Client: The target is a CBS domain-containing protein from Synergistota, possibly just one domain of it.

Target sequence: MLVGDLMDRDLTAVSPGTTIAEAVEIMAGQRVTGIPVVGDDGKVVGFLSEKDIVKAALPGYFDLLRDSSFLPDYGQFQKRLQGISLERVDKYMQTQVIVLDEQDTDLNAAMVLITKSLKRAPVVKDGVFSGVLSRSDLLDYILHSKKEPSD

Starting minibinder: QKERIKSLKLMLKQTFKTVKYLAKEYIKYKKGKNKRKEYRTLQRYKRKVKLAIYLIKKLKEAIKKALQ

Backbone model:
């Protein structure tokens, strides 16, 4: 069974120049916590998660080590998020994106998702974004499928 | 602005492709009597239509700004 046979062909993505505010609105409306970032040529250039955005609004590691009183209160956290919301996705996105190919096997995809601790990964065909594969979709297939004669 | 318009057009094109894909998946699950996936696919279809409307609005705003 190939990734191309299991994948979700959902092409929902944002561009590098999408604002954080827009990306958050899209993720909320689509009920996802992370979204691929796709360039004008259709290639995956990054992945933006809610965790990346929240981490950007929290104090840095040095601030926490120096004094716990530097932990932001809600007002400081809110102000930092509001400032970040106006900025481009490409400033905060993960650029080292693990991608799968439609020709990868289900076993290869499972190994990648498990070893890289990924809940989902973008899928490409000939380098072009073609959908997503989630760990839960893969597990659902494995648990509920009858043994296939070929693979 | 030309970059933003191009990006929004691509996002909208990808959204329309996803809507078409979900329509086909809905029909497949309805014929296969998979009620759970049928319902989930319909809800995803509705959300993608809302995304298309959102992107059309953003595209109109970007075009209007570019003409100023």
């Amino acid at each position: 069974m190939l990734v191309g046979d299991l994948m979700d062909r959902d092409l929902t993505a944002v561009s590098p120049g999408t604002t954080i505010a827009e990306a958050v609105e899209i993720m909320a409306g689509q009920r996802v916590t992370g979204i691929p970032v796709v360039g004008d040529d259709g290639k995956v250039v990054g992945f933006l998660s809610e965790k990346d955005i929240v981490k950007a609004a929290l104090p840095g590691y040095f601030d926490l080590l120096r004094d716990s009183s530097f932990l932001p209160d809600y007002g400081q956290f809110q102000k930092r998020l509001q400032g970040i919301s106006l900025e481009r996705v490409d400033k905060y996105m993960q650029t080292q994106v693990i991608v799968l190919d439609e020709q990868d096997t289900d076993l290869n995809a499972a190994m990648v998702l498990i070893t890289k601790s990924l809940k989902r990964a973008p899928v490409v065909k000939d380098g072009v974004f073609s959908g997503v594969l989630s760990r839960s979709d893969l597990l659902d297939y494995i648990l509920h499928s009858k043994k296939e004669p070929s693979d | 602005q030309k970059e933003r318009i191009k990006s929004l057009k691509l996002m909208l094109k990808q959204t329309f492709k996803t809507v078409k894909y979900l329509a086909k998946e809905y029909i497949k699950y309805k014929k296969g009597k998979n009620k759970r996936k049928e319902y989930r696919t319909l809800q995803r279809y509705k959300r993608k239509v809302k995304l298309a409307i959102y992107l059309i609005k953003k595209l109109k705003e970007a075009i209007k700004k570019a003409l100023q």

Consultant: Every structure and binding outcome here is predicted from modelled complexes, not measured.

Client: The first round is Lys6Arg/Leu10Met, in the binder's first helix, where both original residues rest against target Asp40. Is it worth synthesizing for tighter binding?

Consultant: Probably not; predicted binding looks unchanged. Arg6 adds a salt bridge to Asp40 and Met10 also reaches target Gly39, but the starting design remains the incumbent.

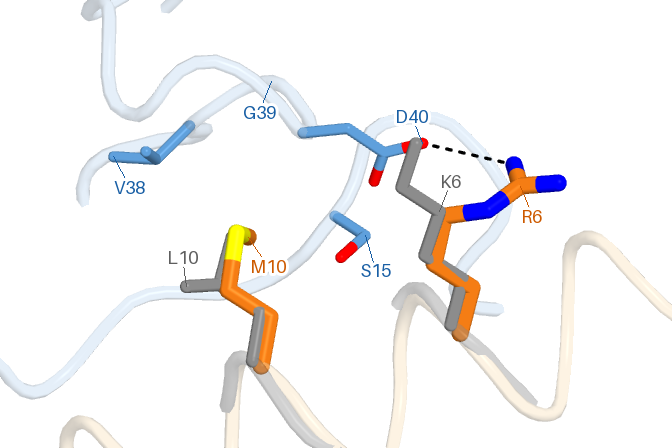
Lys6Arg/Leu10Met near target Gly39 and Asp40, with old side chains gray, new ones orange and target residues blue. Dashes in these pictures mark polar contacts in a single prediction; the text goes by what most predictions agree on, which may be fewer bonds.

Client: Binder Thr18, in the first helix, touches target Asp10 and hydrogen-bonds to the backbone of target Leu11. Is Thr18Ser a worse binder?

Consultant: Yes, far worse in the prediction. Serine keeps both contacts and even adds a hydrogen bond to Asp10, so the contacts don't explain it. Threonine's methyl may help hold the hydroxyl in position.

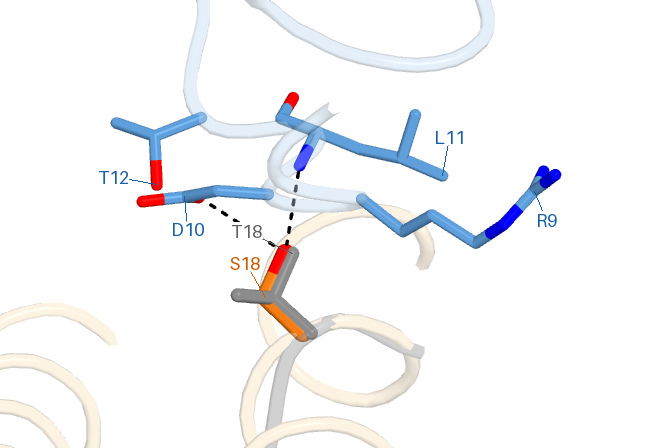
Thr18Ser beside target Asp10 and Leu11.

Client: Tyr54, in the binder's second helix, lies against target Glu25 and Ile26. True or false: Tyr54Phe changes binding very little.

Consultant: True, as modelled, so the incumbent stays. Phenylalanine touches the same residues, suggesting the hydroxyl is dispensable.

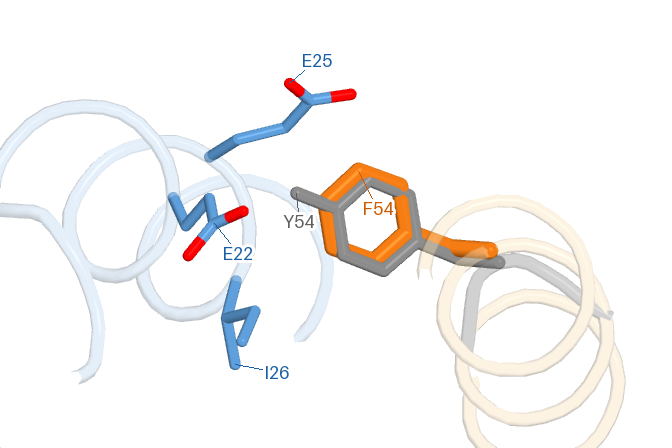
Tyr54Phe with target Glu22, Glu25 and Ile26.

Client: Binder Arg4 forms a salt bridge with target Glu22, and binder Leu51 contacts target Ile26 and Gln30. Does Arg4Asn/Leu51Asn weaken or strengthen the association?

Consultant: It is predicted to weaken it greatly, and no reliable bound arrangement emerges. Losing either the charge pair or the hydrophobic contact could be responsible.

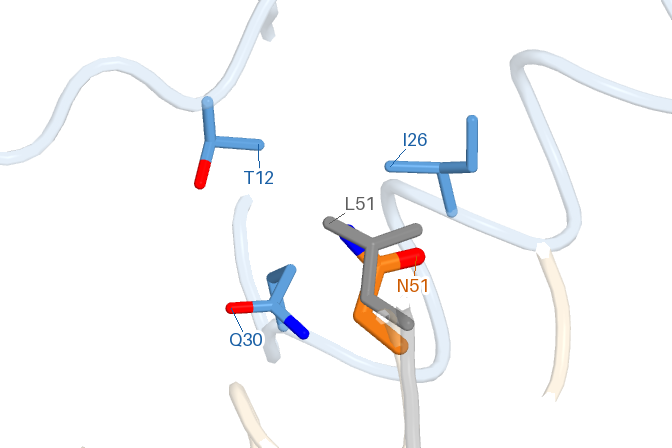
Leu51Asn near target Thr12, Ile26 and Gln30.

Client: Binder Ser7 only grazes target Ser15 and Asp40. Is Ser7Lys predicted to strengthen or weaken binding?

Consultant: It is predicted to weaken it sharply, leaving the binder's placement uncertain. With no contacts to inspect, I can only infer that lysine is too long for this spot.

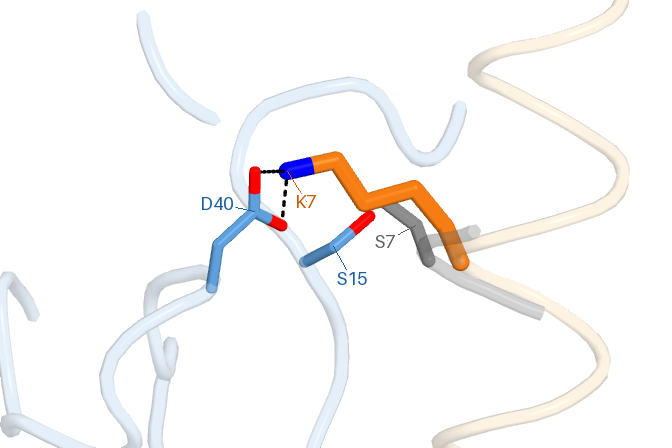
Ser7Lys beside target Ser15 and Asp40.

Client: Arg4Met/Lys58Glu changes two binder residues near target Glu22: Arg4 pairs with it and Lys58 brushes it. Worth synthesizing?

Consultant: No, it is predicted to bind far worse, and the modelled docking is unreliable. Removing two positive charges and adding a negative one near a glutamate plausibly hurts, though neither change is isolated.

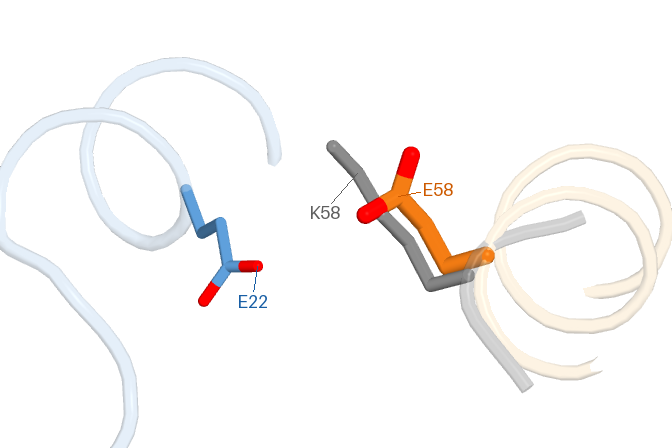
Lys58Glu near target Glu22.

Client: Now Lys6Arg alone, where the binder's lysine leans on target Asp40. Is it worse than the incumbent?

Consultant: No, predicted binding is about the same, so it isn't kept. The Asp40 salt bridge returns, and binder Arg36 and Lys37 pair with target Asp140, without evident benefit. Exposed charge pairs often add little because water competes for them.

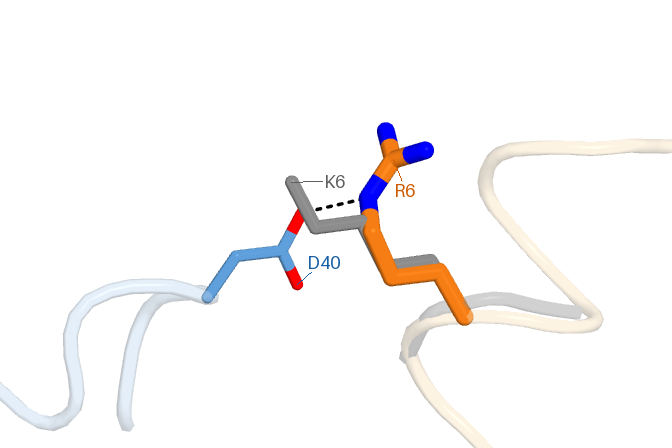
Lys6Arg beside target Asp40.

Client: Binder Glu3 makes only glancing contact with target Arg88. True or false: Glu3Asp changes binding very little.

Consultant: True in the prediction, and the incumbent stands. The shorter aspartate has no lasting target contact, but there was probably little to lose.

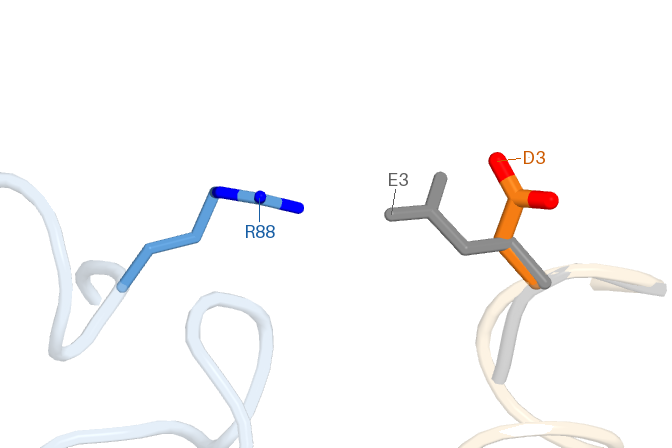
Glu3Asp near target Arg88.

Client: Met11, in the binder's first helix, sits against target Val14. Does Met11Leu weaken or strengthen the association?

Consultant: It strengthens the predicted association and becomes the incumbent. Leucine touches target Ala13 as well as Val14, and binder Gln14 gains a hydrogen bond to the backbone of target Leu11. The branched, less flexible side chain probably fits this nonpolar patch more snugly.

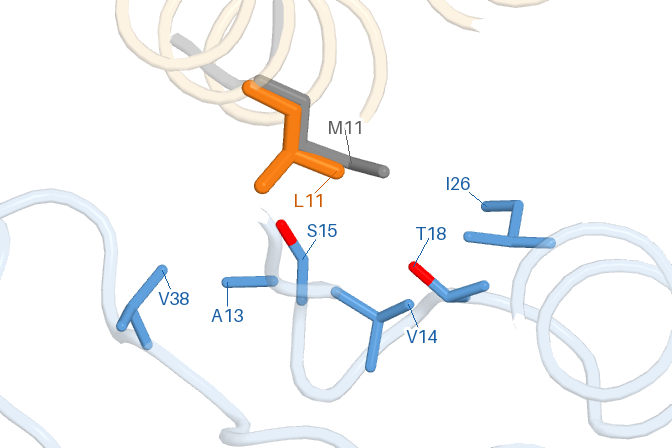
Met11Leu facing target Ala13, Val14 and Ile26.

Client: Thr18Ser is tried on this incumbent, whose threonine still meets target Asp10 and the Leu11 backbone. Is it predicted to strengthen or weaken binding?

Consultant: It is predicted to weaken it. Serine again keeps those contacts and adds the Asp10 hydrogen bond, which reinforces the inference that threonine's shape matters.

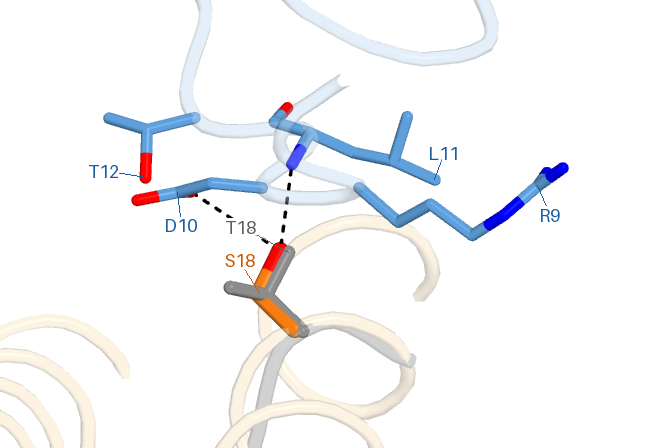
Thr18Ser with target Asp10, Leu11 and Thr12.

Client: Lys6Arg/Tyr54Phe combines changes at binder residues touching target Asp40 and target Glu25 and Ile26, respectively. Worth synthesizing?

Consultant: Yes, likely; predicted binding improves and both are carried forward. Arg6 bridges to Asp40, Phe54 also reaches target Glu22, and binder Glu3 pairs with target Arg88. Each change alone was neutral on the starting design, so the gain may depend on their combination or on Met11Leu.

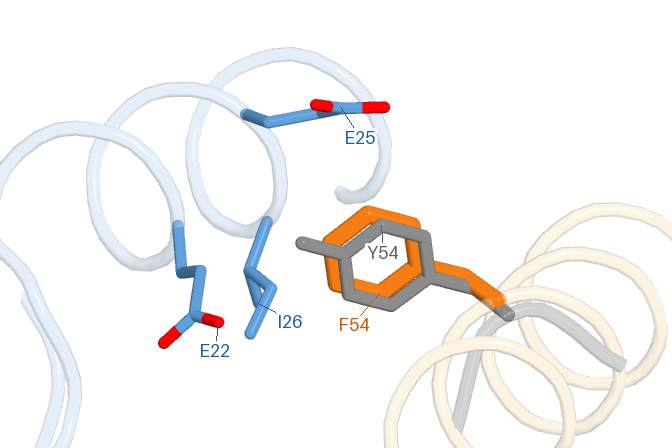
Tyr54Phe against target Glu22, Glu25 and Ile26.

Client: Binder Gln14 touches target Leu11 and hydrogen-bonds to its backbone. Is Gln14Leu a worse binder?

Consultant: Yes, it is expected to bind much worse. Leucine keeps the touch but cannot make that bond. The binder shifts, forming some new contacts but losing others to target Arg9, Asp10 and Gln30, so the glutamine's amide probably helps fix its position.

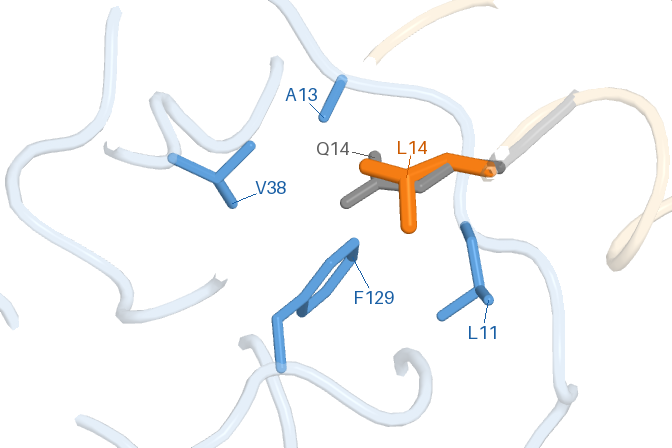
Gln14Leu near target Leu11, Ala13 and Phe129.

Client: Binder Arg6 lies against target Asp40 in a salt bridge. True or false: Arg6Leu changes binding very little.

Consultant: False; predicted binding deteriorates. Leucine makes no sustained contact, and binder Glu3 loses target Arg88. Since lysine and arginine both serve here, a long, positive side chain seems to suit Asp40.

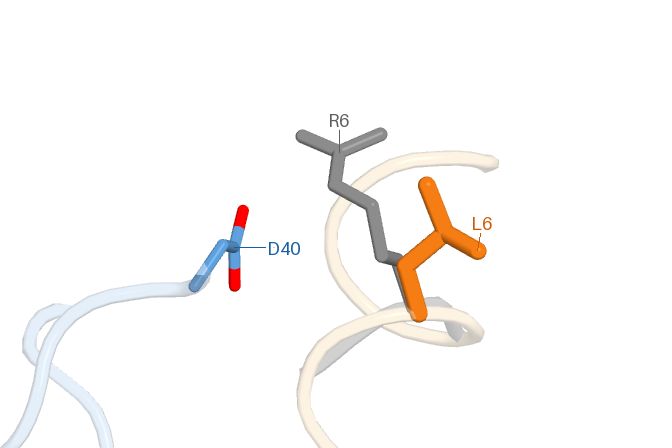
Arg6Leu beside target Asp40.

Client: Binder Leu11 contacts target Ala13 and Val14. Binder Arg47, in the second helix, touches target Gln30 and the like-charged Arg31, with a backbone hydrogen bond to Gln30. Does Leu11Gln/Arg47Asp weaken or strengthen the association?

Consultant: It weakens it greatly in the model. Asp47 gains a salt bridge to Arg31, but Gln11 only skims the nonpolar patch and binder Gln14 loses its hydrogen bond. I suspect the polar residue at 11, though the changes can't be separated.

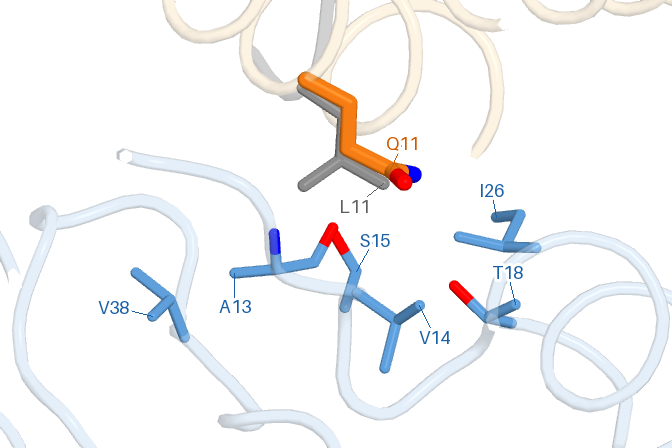
Leu11Gln facing target Ala13, Val14 and Ile26.

Client: Lys48, in the binder's second helix, forms a salt bridge with target Asp10 and hydrogen bonds with target Thr12 and Gln30. Is Lys48Tyr predicted to strengthen or weaken binding?

Consultant: It is predicted to weaken it severely. Tyrosine hydrogen-bonds to Asp10 and Thr12, but the salt bridge and the Gln30 bond disappear, along with some neighboring contacts. A neutral ring apparently cannot replace a flexible amine serving this polar cluster.

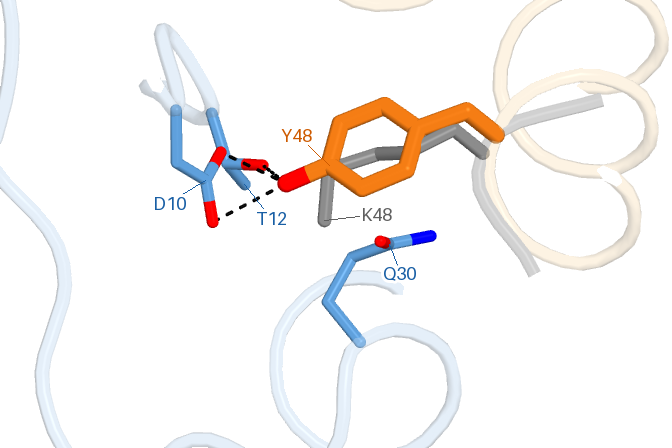
Lys48Tyr among target Asp10, Thr12 and Gln30.

Client: Gln14Asn/Arg47Val alters the binder glutamine bonded to target Leu11's backbone and the arginine touching target Gln30 and Arg31. Worth synthesizing?

Consultant: No, it is predicted to bind worse. Asn14 still touches Leu11 but loses the hydrogen bond, perhaps being too short. Val47 keeps Gln30 but leaves Arg31. Either change could contribute.

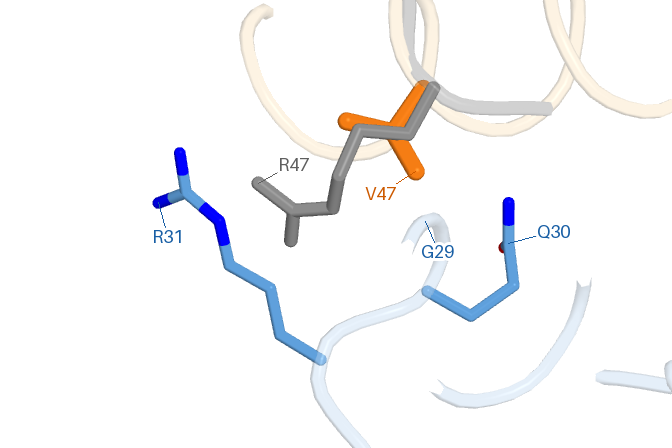
Arg47Val near target Gln30 and Arg31.

Client: Binder Leu51 nestles against target Thr12, Ile26 and Gln30. Is Leu51Gln a worse binder?

Consultant: Yes, the prediction is far worse. Glutamine hydrogen-bonds to Gln30 but abandons Thr12 and Ile26, and binder Leu11 and Gln14 lose contacts too. The site appears to need a hydrophobic side chain, consistent with the earlier variant containing Leu51Asn.

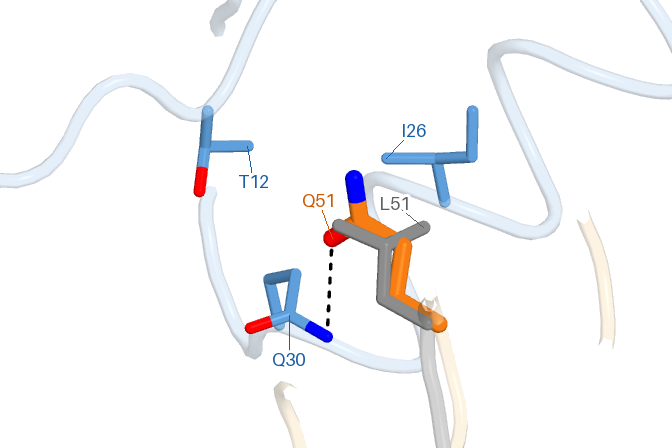
Leu51Gln with target Thr12, Ile26 and Gln30.

Client: Leu22, in the binder's first helix, has no persistent target contact. True or false: Leu22Tyr changes binding very little.

Consultant: False; predicted binding improves, making this the incumbent. Tyrosine reaches target Asp10, touching it and forming a hydrogen bond. That extra reach seems to outweigh the losses, which include binder Arg44's salt bridge to Asp10 and binder Tyr21's bond to the target Arg9 backbone.

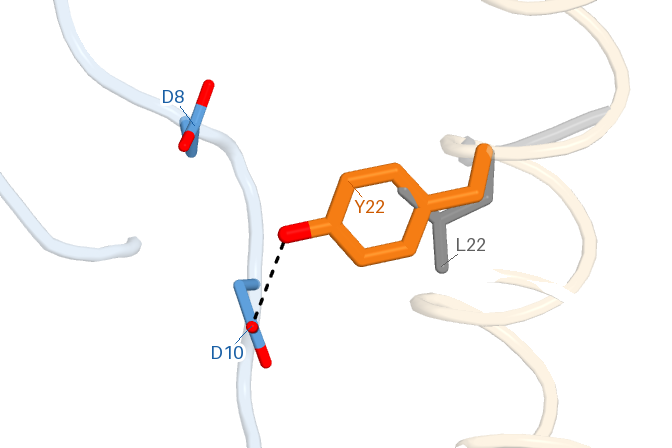
Leu22Tyr near target Asp8 and Asp10.

Client: Binder Leu10 rests on target Asp40. Does Leu10Glu weaken or strengthen the association?

Consultant: It weakens the computed association greatly. Glutamate holds no stable contact, and binder Leu11 loses target Ala13. Repulsion from Asp40 is a likely cause, since uncharged methionine was tolerated alongside Lys6Arg.

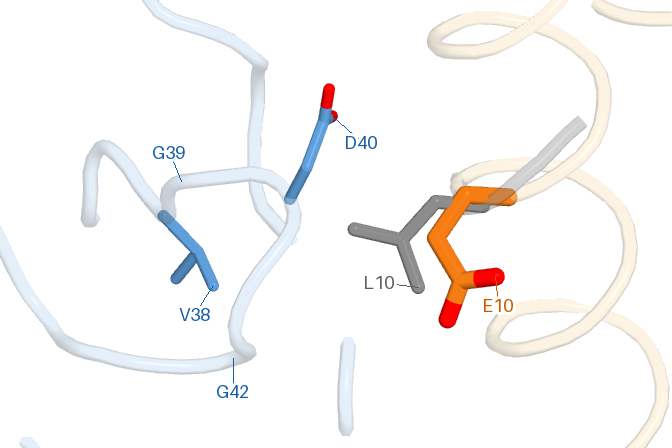
Leu10Glu near target Gly39 and Asp40.

Client: Which design comes out best?

Consultant: The one carrying Lys6Arg/Met11Leu/Leu22Tyr/Tyr54Phe. It is predicted to bind far better than the start, with a confidently modelled interface.

Final sequence: QKERIRSLKLLLKQTFKTVKYYAKEYIKYKKGKNKRKEYRTLQRYKRKVKLAIFLIKKLKEAIKKALQ

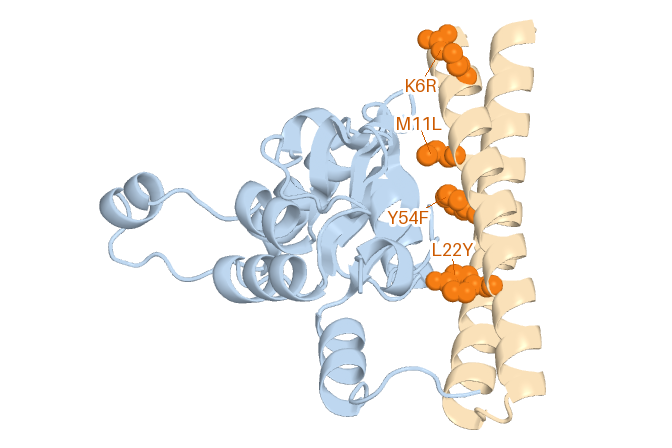
The whole final complex, with the target pale blue, the binder pale orange and side chains differing from the start as orange spheres.

Client: So what does this target want from a binder?

Consultant: The predictions favor hydrophobic contacts flanked by precisely placed polar groups. Leucine suits binder position 11, against target Ala13 and Val14, and position 51, against target Thr12, Ile26 and Gln30. An aromatic ring at 54 covers target Glu25 and Ile26.

Along the target's Asp10 to Thr12 loop, they favor binder Gln14 and Thr18 for backbone hydrogen bonds, Tyr22 for reach and Lys48 for charge. Near target Asp40, they favor a positive residue at binder position 6, a small one at 7 and a nonpolar one at 10. Binder Arg4, facing target Glu22, also looks worth keeping, though it was never changed alone.

Avoid polar residues at binder 51 and probably 11, a long side chain at 7, negative charge at 10, and shortening or removing the polar side chains at 14, 18 and 48. A new hydrogen bond or salt bridge is no guarantee of better predicted binding when it comes at the cost of fit.